The target is a HigA-family antidote protein from Bacteroidota, the antitoxin partner of a toxin–antitoxin module. Its modelled binding site joins an N-terminal loop rich in basic residues to a helical surface, where hydrophobic side chains lie beside an acidic stretch.

Target sequence: MKRHKSLLIHPGEILREEVIKDRNLTIVEASKLLNVSRLTLSNIVNEKSGITPNMALKIAYVFGGNAELWFRLQQNYDFALAEQAFEIEGLHKHFAH

The binder is a nanobody with this starting sequence: QWQLVESGGGLVQAGGSLRLSCTASGFTGDILRIGWYRQTAGNEREWVAFILVFGGLRYADSVKGRFTISRDNAKNTVYLQMNSLKPEDTAVYYCAALVLTPYPSLQYWGQGTPVTVSS

A model of the two together, with the target as the first chain:
Amino acid sequence: MKRHKSLLIHPGEILREEVIKDRNLTIVEASKLLNVSRLTLSNIVNEKSGITPNMALKIAYVFGGNAELWFRLQQNYDFALAEQAFEIEGLHKHFAH
Amino acid sequence: QWQLVESGGGLVQAGGSLRLSCTASGFTGDILRIGWYRQTAGNEREWVAFILVFGGLRYADSVKGRFTISRDNAKNTVYLQMNSLKPEDTAVYYCAALVLTPYPSLQYWGQGTPVTVSS
Repeated sequence: MKRHKSLLIHPGEILREEVIKDRNLTIVEASKLLNVSRLTLSNIVNEKSGITPNMALKIAYVFGGNAELWFRLQQNYDFALAEQAFEIEGLHKHFAH
Repeated sequence: QWQLVESGGGLVQAGGSLRLSCTASGFTGDILRIGWYRQTAGNEREWVAFILVFGGLRYADSVKGRFTISRDNAKNTVYLQMNSLKPEDTAVYYCAALVLTPYPSLQYWGQGTPVTVSS
């Protein structure tokens, strides 16, 4: 299998496209359903902020699905982004004896 | 171990239709997205259509309204119905799956199936 660079998917894109847009909701309406500010939700769906564990629980409760999967989507994004930016300069391996 | 096997490519006249199939085998798990890319000679692969983790569908602007992606979960198979084909749709089409588990997520690719659309 040929290796290609990973495609990053921010969970905010999934929330925007698969949940909010499919329900014909505005950001204002969706934020009210989730009991969060419009700015909070806007930042998530515009991929400027991540989904916290509490937000994952809210999304799953209100819209359905699995809260743990929402949280794992966020973890995957965060780690992939961190790997892309990772610099080992000045770090040295110190493995146990 | 994941394996993706494409079929259904071939030669077709402009305006015609083809249906591509992609059968996934070797695991059940969290697929973040599964669908199709295509590649023309001398270019990078470009995405075409995907089924996202919660069942949402995405289409590239160049194929929207002409292509339809679907899934048969019982057969572990994803289909790309390509209608109103144009010569610019000529490419090698690749099935691709982005899989969450194990961490980090990994993109898996099929071998590719060639599609040629003659004018």

All structures and binding effects here are model predictions, and experiments might show something different. Residues are numbered sequentially along each chain, without an antibody numbering scheme. Each step is compared with the current lead, initially the starting design, which has no reliable placement on the target.

The first step, F54->L in the binder's CDR2, leaves predicted binding about the same. L54 rests against target E18 and forms a backbone hydrogen bond to it, but the lead offers no dependable contacts for comparison. The swap is not kept.

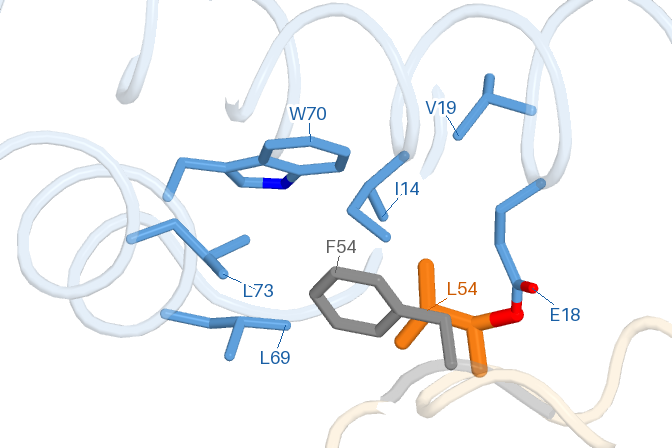
F54->L near target I14, E18, V19, L69 and W70, with the old side chain in gray, the new one in orange and target residues in blue. These views use one predicted model apiece and draw its polar contacts as dashes; the text follows the consensus of the predictions, so the two can differ.

Y103->D, in CDR3, also makes little difference to predicted binding. An aromatic ring gives way to a short acid, and the nanobody's placement is uncertain with either. Y103 stays.

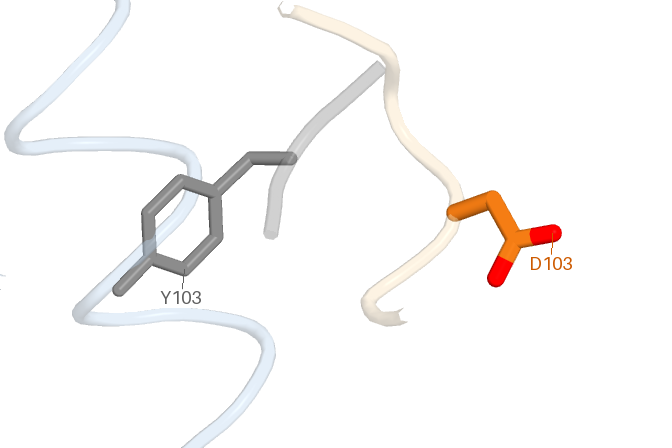
Y103->D, with the old binder laid onto the new pose and no target residue near enough to draw.

With Y103->W, predicted binding is again essentially unchanged. The larger ring does not settle the complex into a trustworthy arrangement, and the starting design remains the current lead.

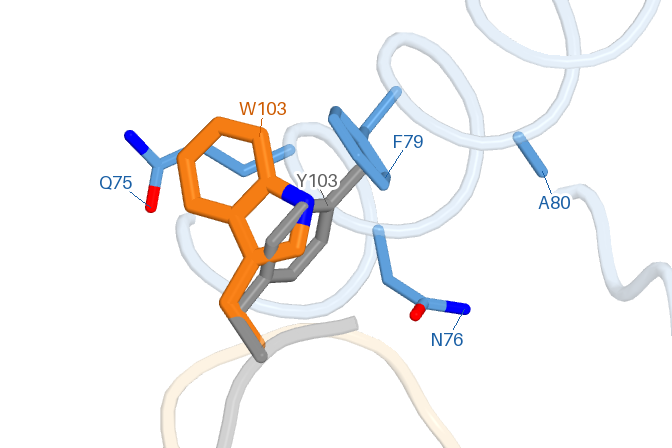
Y103->W beside target Q75, N76, F79 and A80.

Y108->M, at the end of CDR3, has no appreciable effect on predicted binding. Neither the tyrosine nor the flexible methionine can be assigned reliable partners, and the swap is set aside.

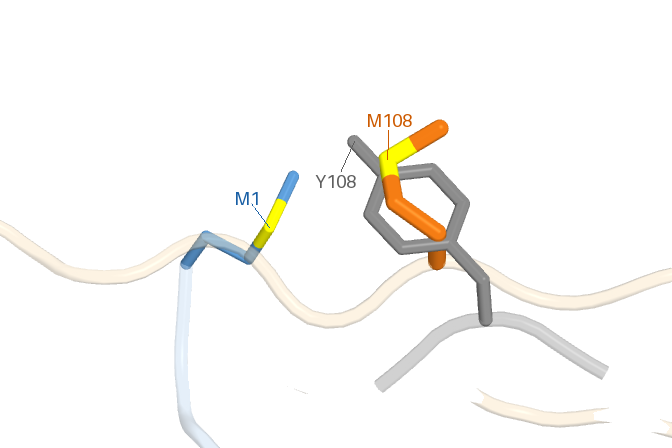
Y108->M beside target M1.

The CDR2 swap L52->G makes predicted binding stronger. The nanobody now has a defined pose, although G52 only grazes target E18. Removing the side chain may give the loop room or flexibility to settle in this sequence background, but so faint a contact does not itself explain the gain. This variant becomes the current lead.

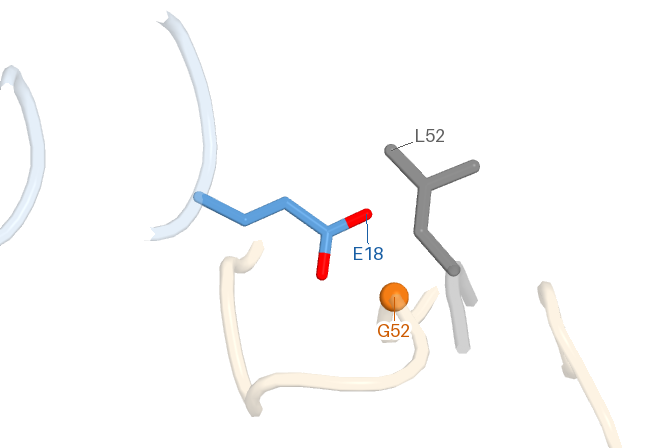
L52->G beside target E18.

Predicted binding holds level after R58->K in CDR2. The arginine forms a salt bridge with target E13 and lies against E17. The lysine pairs with D22 instead, hydrogen-bonds to the E17 backbone and touches E17 and E18. This acidic stretch appears to offer a partner to either positive side chain. The lead retains R58.

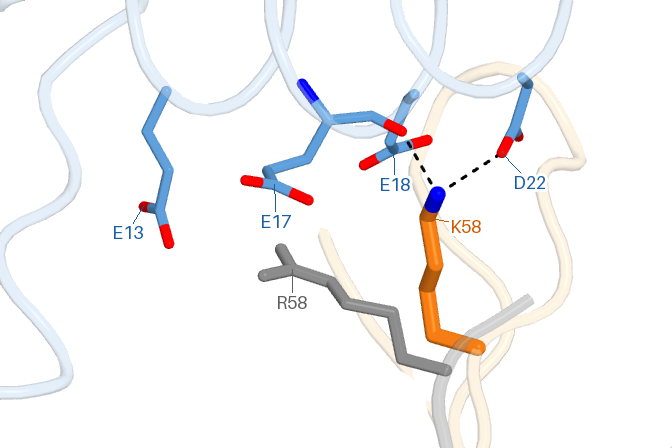
R58->K among target E13, E17, E18 and D22.

F54->R leaves predicted binding about where it was, though the nanobody docks differently. The phenylalanine sits against the target's hydrophobic I14, L69 and W70, with a backbone hydrogen bond to E18. The arginine forms a salt bridge with target D22 but also approaches the like charge of R23. One set of interactions seems to be traded for another of similar worth, and F54 stays.

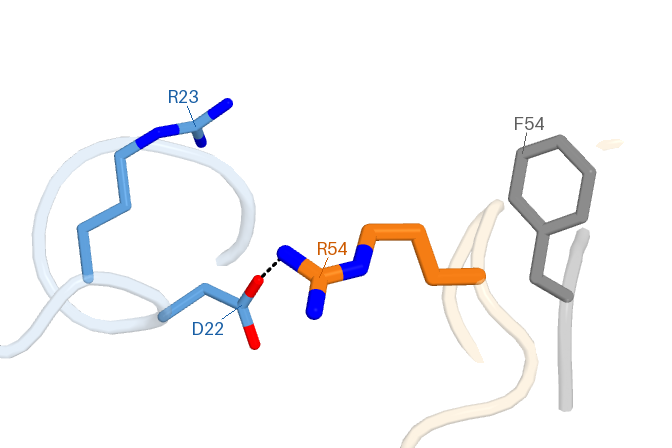
F54->R near target D22 and R23, with the old binder laid onto the new pose.

The paired swap R33->F/Y103->W produces no real change in predicted binding. In CDR1, position 33 gives up a salt bridge with target E13 for nonpolar contact with I9 and I14, while W103 meets target F79 as the tyrosine does. The pose shifts: binder Y37 reaches target L7, binder F54 and G56 gain contacts with E18, and binder L100 leaves L73. These changes may offset each other, and neither swap is carried forward.

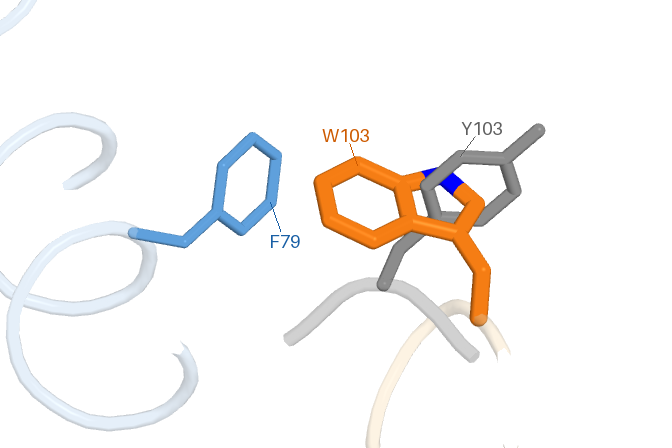
Y103->W beside target F79, with the old binder superimposed on the new pose.

Y103->G is likewise neutral for predicted binding. The ring's contact with target F79 disappears, and glycine merely brushes N76. As the pose adjusts, binder V53 meets target I14 and binder F54 meets E18, while binder L100 loses L73. The ring thus seems dispensable in this background, perhaps because the rearrangement compensates. The current lead is unchanged.

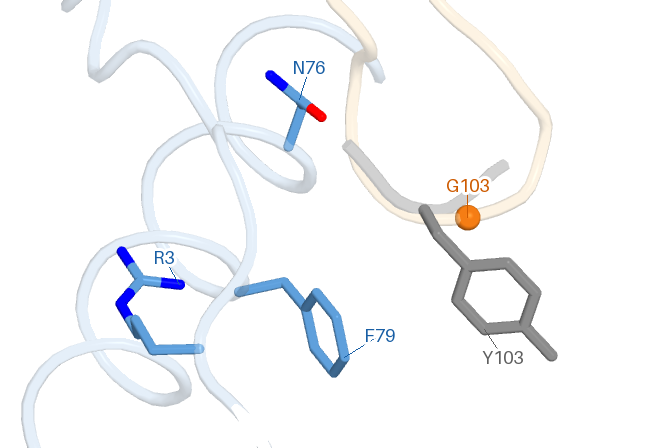
Y103->G with target R3, N76 and F79.

Predicted binding is stronger with S105->I in CDR3. Serine only skims target L7 and N76, whereas isoleucine packs against I9 and N76 and forms a backbone-to-backbone hydrogen bond with L7. The branched hydrophobic side chain plausibly seats CDR3 against the target's loop, letting the main chains pair.

Elsewhere, binder R33 gains a salt bridge with target E18, binder R58 moves its bridge from E13 to E17, and binder Y103 reaches N76. Binder F54 loses its I14 contact and its hydrogen bond to E18. I105 joins G52 in the current lead.

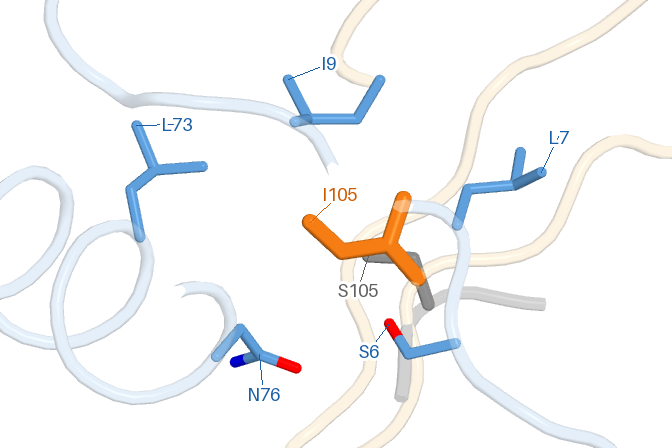
S105->I among target S6, L7, I9, L73 and N76.

Next door, L106->I scarcely alters predicted binding. Leucine has only glancing contact with target H4, K5 and L7, and isoleucine has no consistent partner, suggesting a peripheral position. The swap is dropped.

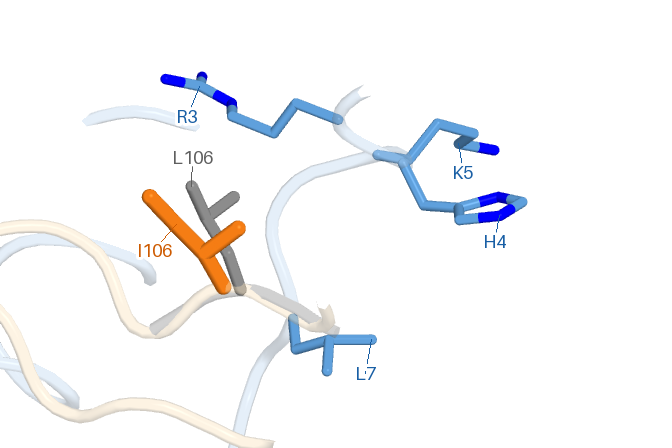
L106->I near target R3, H4, K5 and L7.

G52->L restores the starting residue, and predicted binding becomes stronger. Leucine packs against target E18, which glycine hardly reaches. Binder F54 regains target I14, binder R58 shifts its salt bridge from E17 to D22, and binder R33 loses its bridges to E13 and E18.

The only difference from the earlier comparison of leucine and glycine is I105, so the preference at position 52 depends on context. One reading is that once CDR3 is anchored, leucine's bulk can supply useful packing. L52 is carried forward.

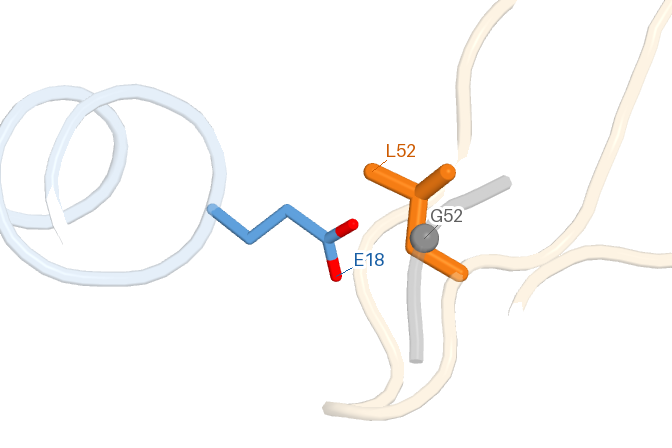
G52->L beside target E18.

P104->H in CDR3 gives much the same predicted binding as the current lead. Both residues lie against target S6. Binder L98 loses target I9, and binder Y103 loses its A80 contact and its hydrogen bond to E83, apparently at little net cost. Proline stays.

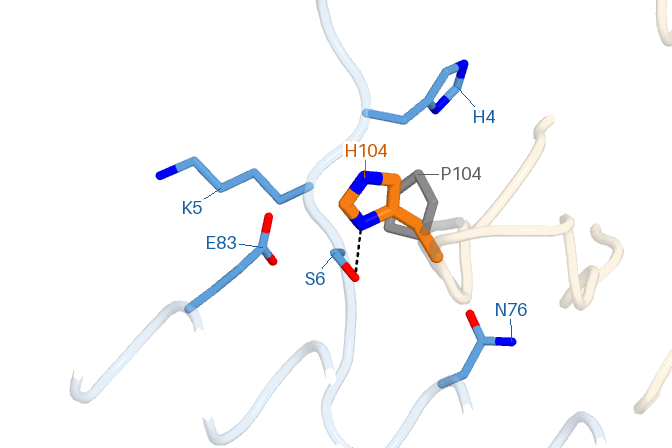
P104->H with target H4, K5, S6, N76 and E83.

Together, R33->D/L100->M yield stronger predicted binding. In the lead, binder R33 has no steady partner. Aspartate there lies against target R3, forms a salt bridge with it and hydrogen-bonds to H4. Binder W47 and F50 also close onto R3, while binder L98 loses I9. In CDR3, M100 touches the same target residues as leucine: R72, L73 and N76.

Matching the basic loop with an acid is an attractive explanation, but methionine may also fit better, and neither swap is tested alone. Both enter the current lead.

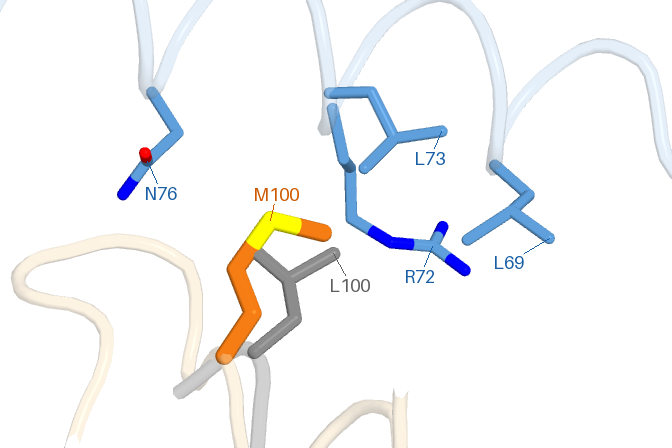
L100->M against target L69, R72, L73 and N76.

After L32->F in CDR1, predicted binding is much weaker. Leucine rests on target L73, whereas the phenylalanine variant cannot be placed on the target with confidence. A larger, rigid ring may crowd the interface or disturb the loop, though no reliable contacts confirm this. L32 is retained.

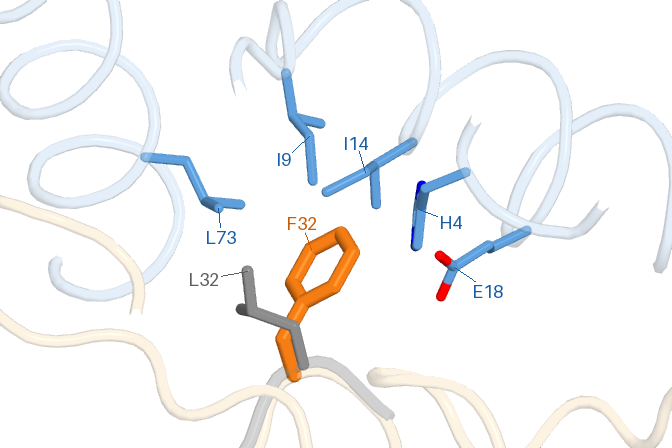
L32->F near target H4, I9, I14, E18 and L73, with the variant laid onto the earlier design's pose.

L52->D makes predicted binding far weaker. Aspartate still touches target E18, but now puts one negative charge beside another. Binder F54 loses target I14 and gains contact with E18, and binder R58 loses its hydrogen bond to the E17 backbone. Repulsion probably unsettles CDR2, a penalty that neither leucine nor glycine would incur. The swap is discarded.

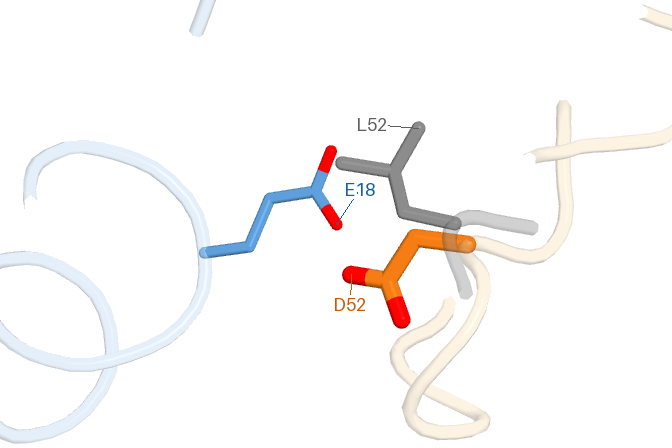
L52->D beside target E18.

The best design of the series differs from the start by R33->D/L100->M/S105->I. Its predicted binding is far stronger than the starting design's, and its interface is modelled with moderate confidence.

Final sequence: QWQLVESGGGLVQAGGSLRLSCTASGFTGDILDIGWYRQTAGNEREWVAFILVFGGLRYADSVKGRFTISRDNAKNTVYLQMNSLKPEDTAVYYCAALVMTPYPILQYWGQGTPVTVSS

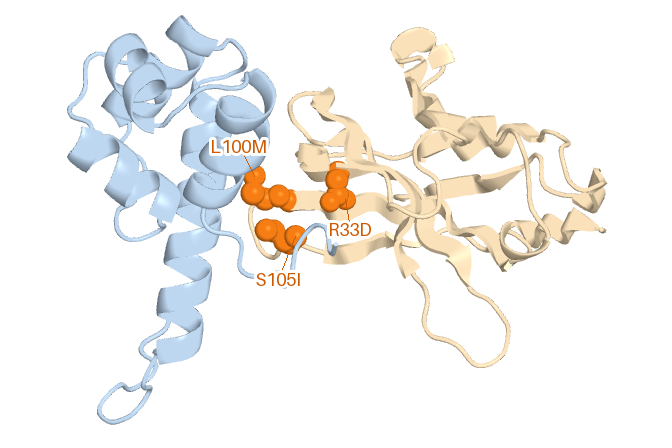
The whole final complex, with the target in pale blue, the binder in pale orange and side chains that differ from the start as orange spheres.

The predictions favor a binder that covers this target's hydrophobic surface and matches the charges around it. In CDR3, the clearest preference is for a hydrophobic residue such as I105 against target I9 and N76. Binder M100 on target R72, L73 and N76 is favored jointly with the acidic D33, which faces target R3 and H4, while the binder's aromatic W47 and F50 also pack against R3. Leucine suits binder position 32, against target L73, and position 52, against E18, once I105 is present.

Completing the modelled interface, binder F54 covers target I14, V19, L69 and W70, binder R58 pairs with D22, binder D30 pairs with R72, and binder Y103 lies along F79, A80 and E83. Positions 54, 58 and 103 tolerate swaps in earlier leads, so their requirements are less certain. What the predictions most clearly disfavor is a bulky ring at binder position 32 and a negative charge at position 52, beside the target's E18.